# Side-chain swaps in a minibinder against a DUF5615 protein

A tryptophan on a helix of the target, a DUF5615 domain-containing protein, offered its broad indole ring to an 87-residue minibinder. Other aromatic and aliphatic side chains shared the site, along with several acidic ones.

Target sequence: MNEKIQFVLDENLSPKLADTLCQLGYLTKPCREVQLLGKNDFIIVEWAIKNNAIIITCDREFGELWYWYYSGKLDNPTDKLDNPADKLGIIVLCLSSQSLEGQKKVIEYLHRERVLLRSDLVHCLIISTESRYRIRKGL

Starting binder sequence: QNYDLDNATPRDLLEMIGEAYKKARELSRKFPGNKYVQRVAREKMRMLINIFFIVQKVDLSKKQRKALGEILRQIMEDLIKLGEENA

Modelled complex:
Amino acid sequence: MNEKIQFVLDENLSPKLADTLCQLGYLTKPCREVQLLGKNDFIIVEWAIKNNAIIITCDREFGELWYWYYSGKLDNPTDKLDNPADKLGIIVLCLSSQSLEGQKKVIEYLHRERVLLRSDLVHCLIISTESRYRIRKGL
Amino acid sequence: QNYDLDNATPRDLLEMIGEAYKKARELSRKFPGNKYVQRVAREKMRMLINIFFIVQKVDLSKKQRKALGEILRQIMEDLIKLGEENA
């Protein structure tokens, strides 16, 4: 049962967005509920990996971090196989409006497109507006 | 921020990694056409990611955490100096 999509919301997103995701059937927690409020990106990433959670953020710099993370997997040969506990999944919302309604539009779009149901989401970088998305898979 | 490296925890190391990574990214943005700054910032970001993998995956001794903390402090000092030399 806990193999289903689990999400954590970055502090710059409305905590009420978690209610939207939960109503759509996705286990979602705002970062304040998991003691991540105000923490740097690496603490958030470490928590997400350990808890098999996907980070939802509007901070595009998480996309750069995702690329560095998978570059680092290639540079660490003792991490020789894809271990599920080593996967980093990130969804970057490219918001035209910072409001809850603007955030909901992108989430609802991704839901309609079945992006949030992908089995490989835990190692993907997704960058999305309310009408377009792109997916990158980790190596 | 001042860290007690003799007693550095894995959380302290993660905080140091994040601070240095933010600094490296800040320098890269401040000096976008400077190939030297770009190369050094990229090198430091790569080192930080490799240390992150170690901290995340290895049950480190107190001595090992101190050694990594010293490396992280040096990375940050190098980045600060890089910014000052190219200001």
């Amino acid at each position: 049962m806990n193999e289903k999509i689990q999400f954590v919301l970055d502090e710059n997103l409305s905590p009420k967005l978690a209610d939207t995701l939960c109503q759509l059937g996705y286990l979602t927690k705002p970062c304040r509920e998991v003691q991540l409020l105000g923490k740097n990106d690496f603490i958030i990433v470490e928590w997400a990996i350990k808890n098999n959670a996907i980070i939802i953020t509007c901070d595009r710099e998480f996309g750069e971090l995702w690329y560095w993370y998978y570059s680092g997997k290639l540079d660490n040969p003792t991490d020789k196989l894809d271990n599920p506990a080593d996967k980093l999944g990130i969804i970057v919302l490219c918001l035209s409006s910072q409001s809850l309604e603007g955030q909901k539009k992108v989430i609802e779009y991704l839901h309609r497109e079945r992006v949030l149901l992908r089995s490989d989401l835990v190692h993907c970088l997704i960058i999305s507006t309310e009408s377009r998305y792109r997916i990158r898979k980790g190596l | 921020q001042n860290y007690d490296l003799d007693n550095a925890t894995p959380r302290d190391l993660l905080e140091m990694i994040g601070e240095a990574y933010k600094k490296a990214r800040e320098l890269s943005r401040k000096f976008p056409g400077n190939k030297y700054v770009q190369r050094v910032a990229r090198e430091k970001m790569r080192m930080l990611i490799n240390i992150f993998f170690i901290v995340q995956k290895v049950d480190l001794s107190k001595k090992q955490r101190k050694a990594l903390g010293e490396i992280l402090r040096q990375i940050m000092e190098d980045l600060i100096k890089l910014g000052e030399e190219n200001a």

The binder's first two helices met that tryptophan, W68, and the surface around target residues F42, I43 and Y69. Each variant carried one swap in the best design so far, called the template. All structures and outcomes here came from computational prediction, and real molecules might behave differently.

## L14R

In binder helix 1, L14 lay against target I43 and E46, with a backbone hydrogen bond to N40. Arginine here was predicted to be very harmful, and the swap was dropped. The binder could no longer be placed reliably, so no new contacts could be read. Possibly a long, charged side chain could not replace leucine's compact fit against I43.

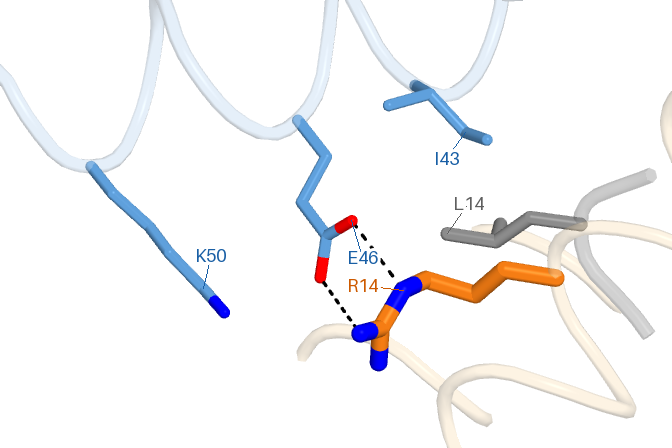
L14R near target I43, E46 and K50, with the old side chain gray, the new one orange and target residues blue. Only one of the repeated predictions is pictured each time, with dashes for its possible hydrogen bonds; the description keeps to bonds found in a majority of the models.

## Y21K

Lysine replaced Y21 of binder helix 1, whose ring touched target F42, L65 and W68. The variant came out far behind in the prediction and was set aside. Its docking was too uncertain to interpret, though putting a charge among such nonpolar neighbors was a plausible cause.

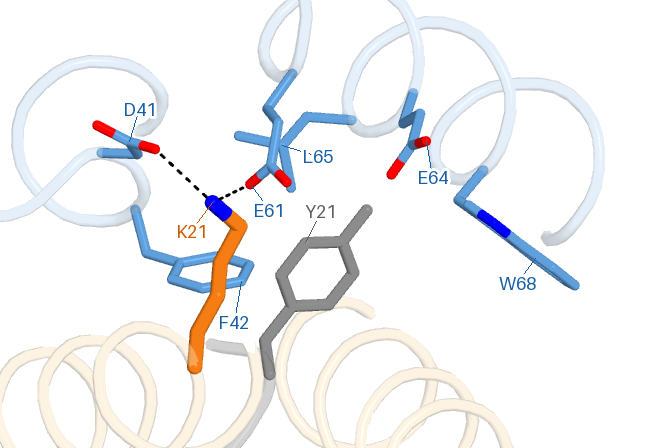
Y21K with target D41, F42, E61, E64, L65 and W68.

## R42F

R42, in binder helix 2, rested on target W68 and was changed to phenylalanine. The swap was predicted to be harmless but no improvement, so the template stood. The new ring also met W68, apparently offering it no more than arginine had.

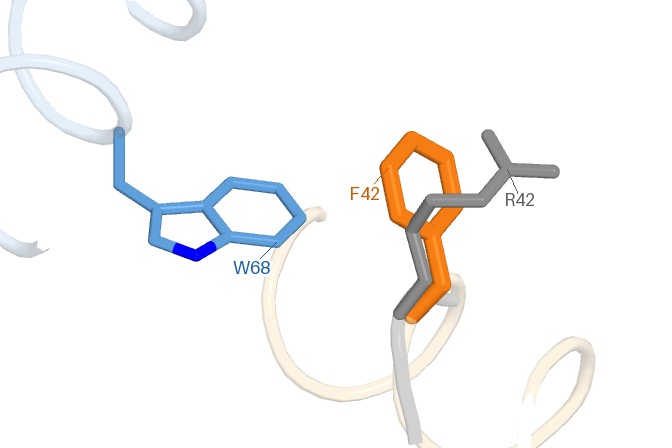
R42F beside target W68.

## M45W

Binder M45, another helix 2 neighbor of target W68, became tryptophan. This was predicted to destabilize the complex, and methionine stayed. The new indole touched W68, but binder Y21 lost its own contact there, suggesting that the extra bulk crowded a shared surface.

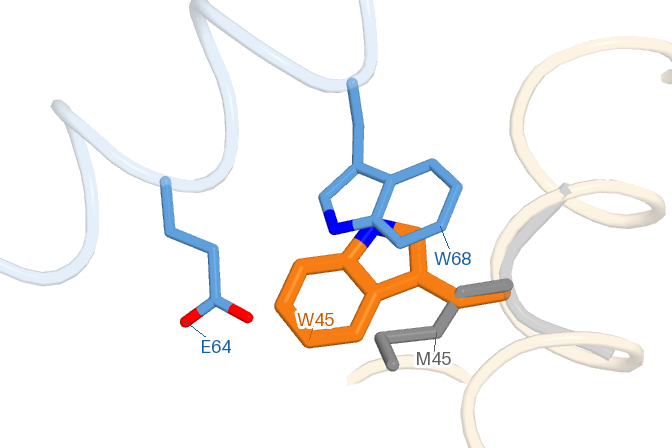
M45W with target E64 and W68.

## F53K

Farther along binder helix 2, F53 leaned on target Y69, G72 and K73. With lysine in its place, the variant came out ahead in the prediction and became the template. K53 still lay against Y69, and added a hydrogen bond to its backbone and a salt bridge to target D86. Lysine probably suited this spot because its carbon chain could cover the tyrosine while its charged tip reached polar partners.

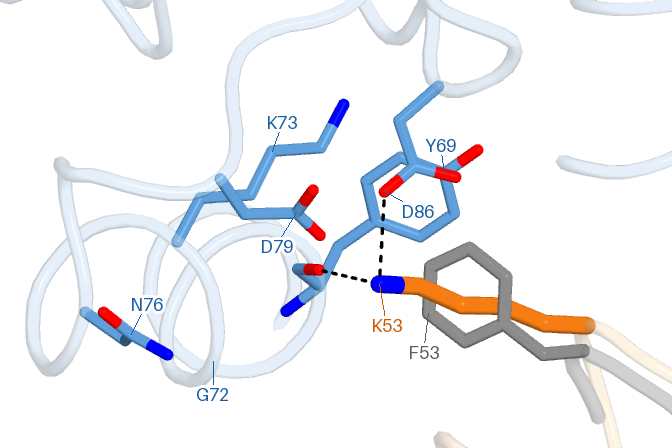
F53K among target Y69, G72, K73, N76, D79 and D86.

## Y21Q

Glutamine was tried in place of binder Y21, which spanned target F42, L65 and W68. It was predicted to destabilize the complex severely and was discarded. Q21 reached only F42. Since glutamine is neutral, the result suggested that losing the ring's nonpolar surface was costly even without an added charge.

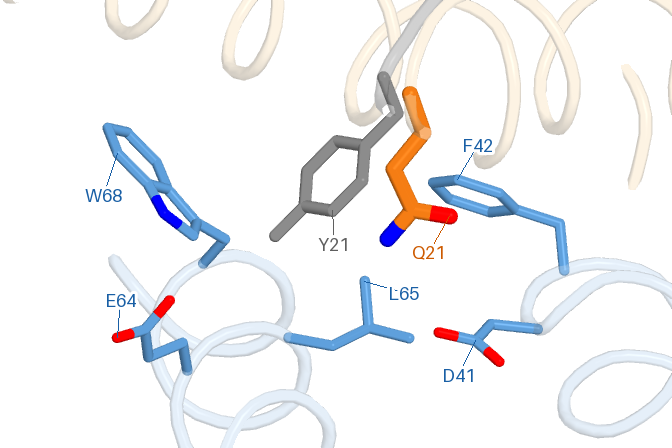
Y21Q with target D41, F42, E64, L65 and W68.

## F52M

F52 of binder helix 2 sat among target F42, V45, E46 and Y69. Its methionine variant fell far behind in the prediction, leaving the template unchanged. M52 kept those neighbors except E46. Elsewhere, binder L14 parted from target I43 and binder M45 from W68, although binder R25 gained a salt bridge to E64. A flexible chain seemed to seat the binder less well than a rigid ring.

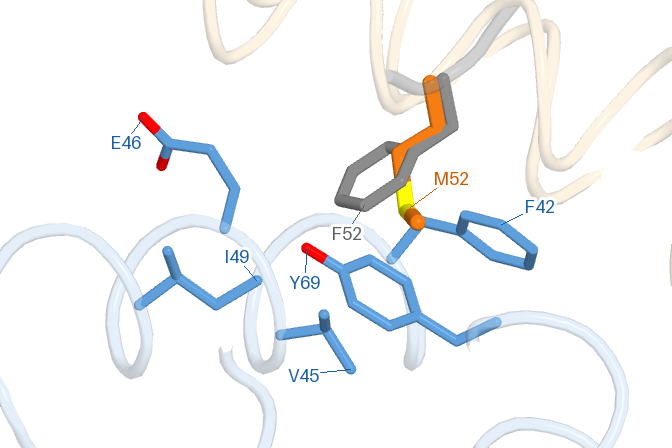
F52M among target F42, V45, E46, I49 and Y69.

## Y21I

Isoleucine replaced binder Y21 at its contact with target F42, L65 and W68. The swap was predicted to be very harmful and was not kept. I21 touched F42 alone, and binder L14 lost its backbone hydrogen bond to N40. New links from binder R25 to the backbone of target E61 and to E64 did not compensate. Being nonpolar was apparently insufficient without the reach and flat shape of a ring.

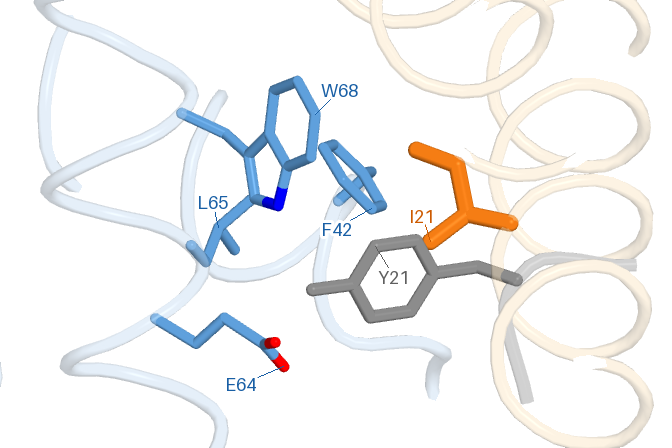
Y21I with target F42, E64, L65 and W68.

## R11M

Binder R11, in helix 1, lay against target I43 and was exchanged for methionine. This was predicted to be helpful, and M11 joined K53 in the template. The I43 contact persisted, while binder R25 gained a salt bridge to target E64. An uncharged chain was probably a better partner for isoleucine. R11 had also been near the positive target K39 in the starting design, so relief of repulsion may have contributed.

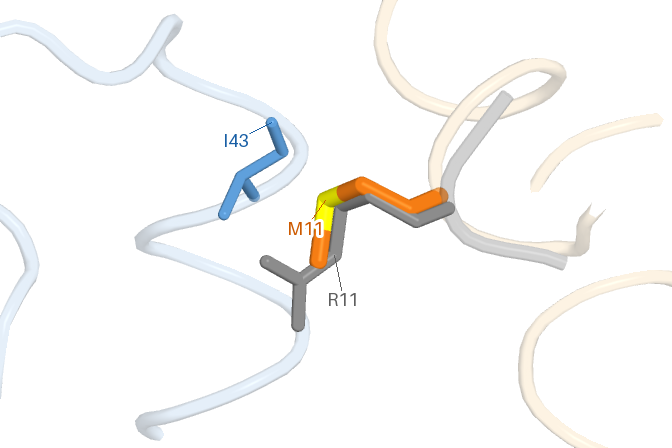
R11M beside target I43.

## M45K

Lysine took the place of binder M45 against target W68. The variant came out behind in the prediction, and methionine was retained. Yet K45 still touched W68 and formed a salt bridge with target E64, which also gained a hydrogen bond from binder Y21. These contacts did not explain the loss; perhaps stripping water from the charge cost more than the pairing returned.

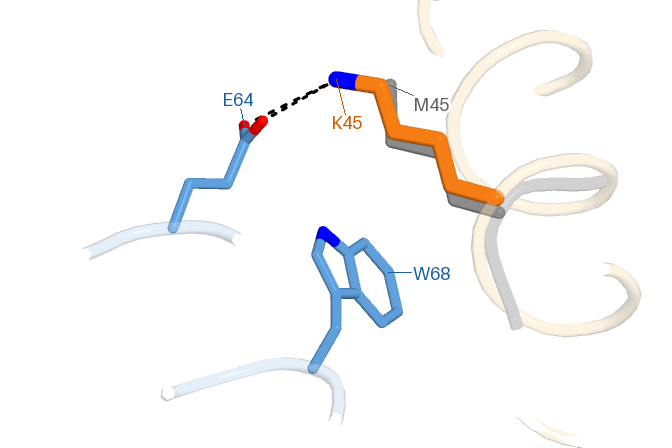
M45K with target E64 and W68.

## F52H

Binder F52, surrounded by target F42, V45, E46 and Y69, was swapped for histidine. The change was predicted to destabilize the complex greatly and was dropped. H52 held on to F42 and V45 but missed E46 and Y69. Taken with methionine, this smaller, more polar ring suggested that size, shape and nonpolar character mattered together.

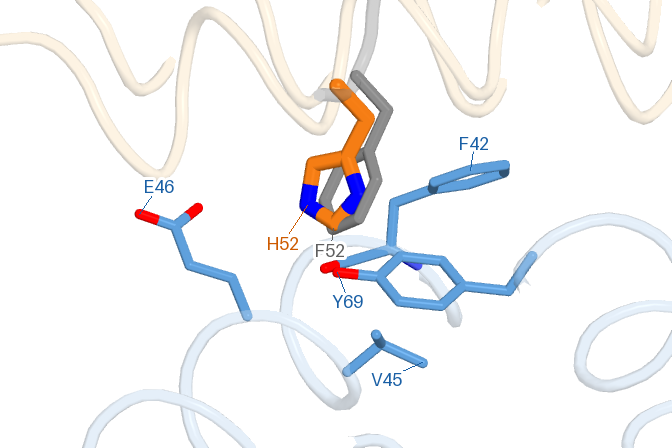
F52H among target F42, V45, E46 and Y69.

## Q56V

In the template, Q56 of binder helix 2 touched target E46 and I49. A valine variant came out about level in the prediction and was not adopted. V56 met the same residues, and binder K57 settled against target D86. Either side chain seemed adequate for this patch.

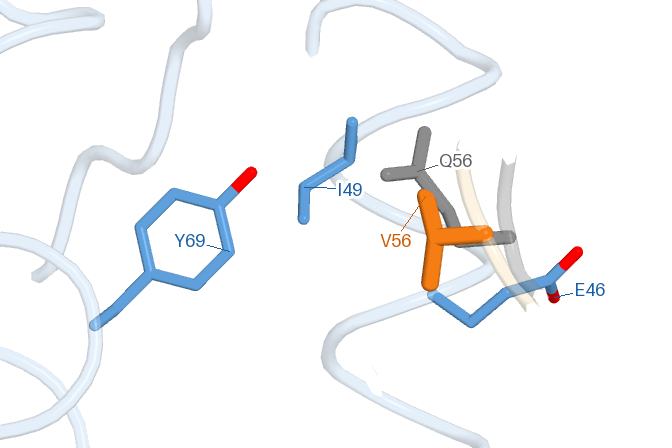
Q56V with target E46, I49 and Y69.

## R42E

Glutamate reversed the charge of binder R42, next to target W68. The swap was predicted to be harmless, without benefit, so arginine remained. E42 also rested on the indole. With positive, negative and aromatic residues all faring alike, this contact appeared to depend little on side-chain chemistry.

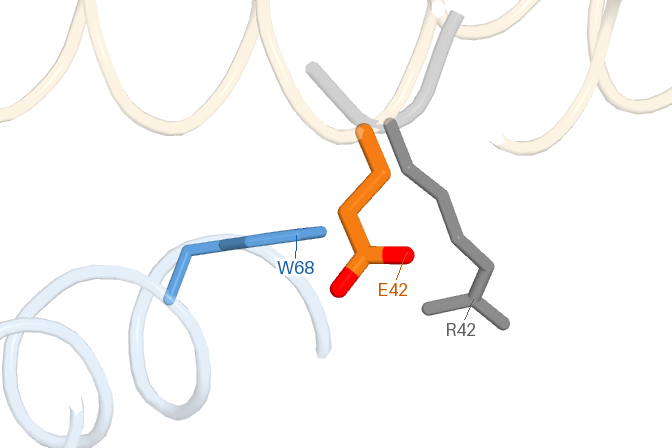
R42E beside target W68.

## Y21H

Binder Y21, by now touching target F42 and W68, was changed to histidine. This was predicted to be harmful, and the template kept tyrosine. H21 retained F42 but lost W68. Its ring was probably too small and polar to bridge the target's aromatic side chains.

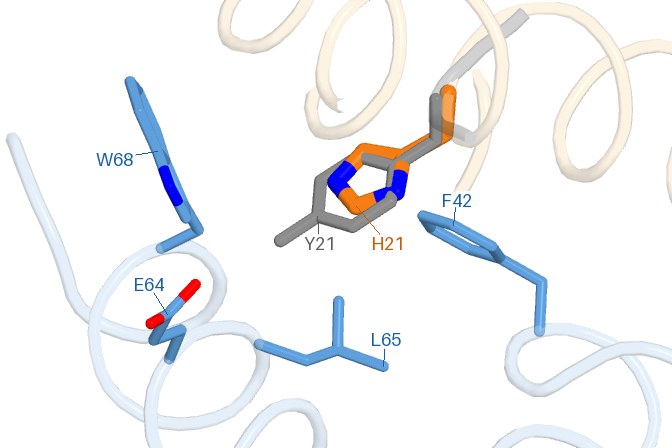
Y21H with target F42, E64, L65 and W68.

## Y21F

Phenylalanine replaced binder Y21 against target F42 and W68, removing only the hydroxyl. The swap was predicted to stabilize the complex and entered the template. F21 kept the same partners, so the contacts alone did not account for the gain. A likely reading was that the six-membered ring supplied the fit, while the hydroxyl was a burden in nonpolar surroundings.

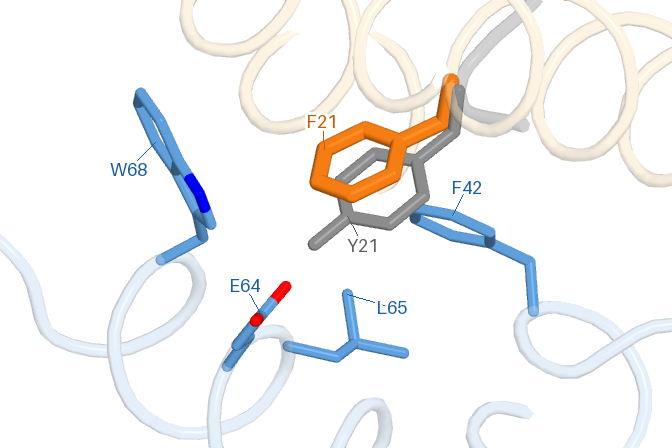
Y21F with target F42, E64, L65 and W68.

## I17F

I17 of binder helix 1, in contact with target F42, was enlarged to phenylalanine. The variant came out behind in the prediction, and isoleucine stayed. F17 still touched F42 and binder F21 reached target L65, but binder F52 lost target Y69. The larger side chain may have shifted the binder, tightening one region at another's expense.

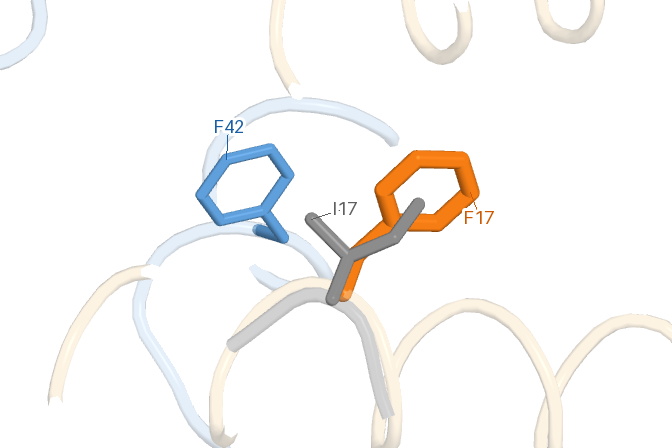
I17F beside target F42.

## The resulting design

The best design combined F53K, R11M and Y21F. It came out far ahead of the starting binder in the prediction, with a confidently modelled interface.

Final binder sequence: QNYDLDNATPMDLLEMIGEAFKKARELSRKFPGNKYVQRVAREKMRMLINIFKIVQKVDLSKKQRKALGEILRQIMEDLIKLGEENA

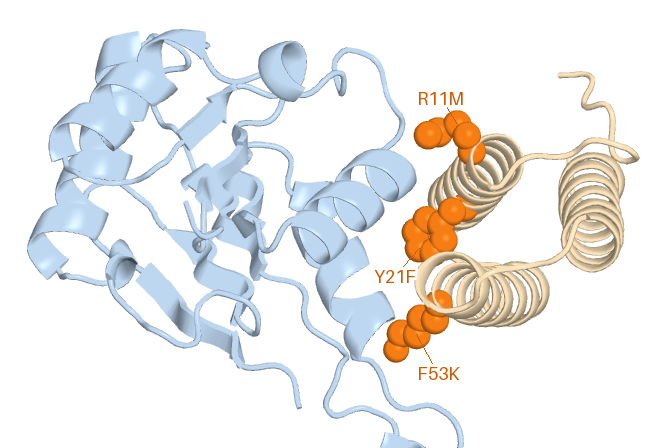
The final complex, with the target pale blue, the binder pale orange and the side chains changed by R11M, Y21F and F53K as orange spheres.

## What this target wanted from a binder

The predictions favored a nonpolar core built on phenylalanines at binder positions 21 and 52. The first bridged target F42 and W68, and the second fitted among F42, V45, E46 and Y69. Smaller or more polar substitutes did poorly at both. Around the rings, the preferred binder residues were nonpolar and moderate in size: M11 and L14 on target I43, I17 on F42, and M45 on W68.

Positive charge was favored at binder position 53, where lysine reached target D86 and the Y69 backbone. Binder K57 also paired with D86, and R25 and R29 with target E61 and E64, though no swap tested these positions. Binder positions 42 and 56 tolerated the alternatives tried.

The changes to avoid, according to the predictions, were loss of either six-membered ring, aromatic bulk at binder positions 17 or 45, and positive charge at 14, 21 or 45, even where a new salt bridge could form.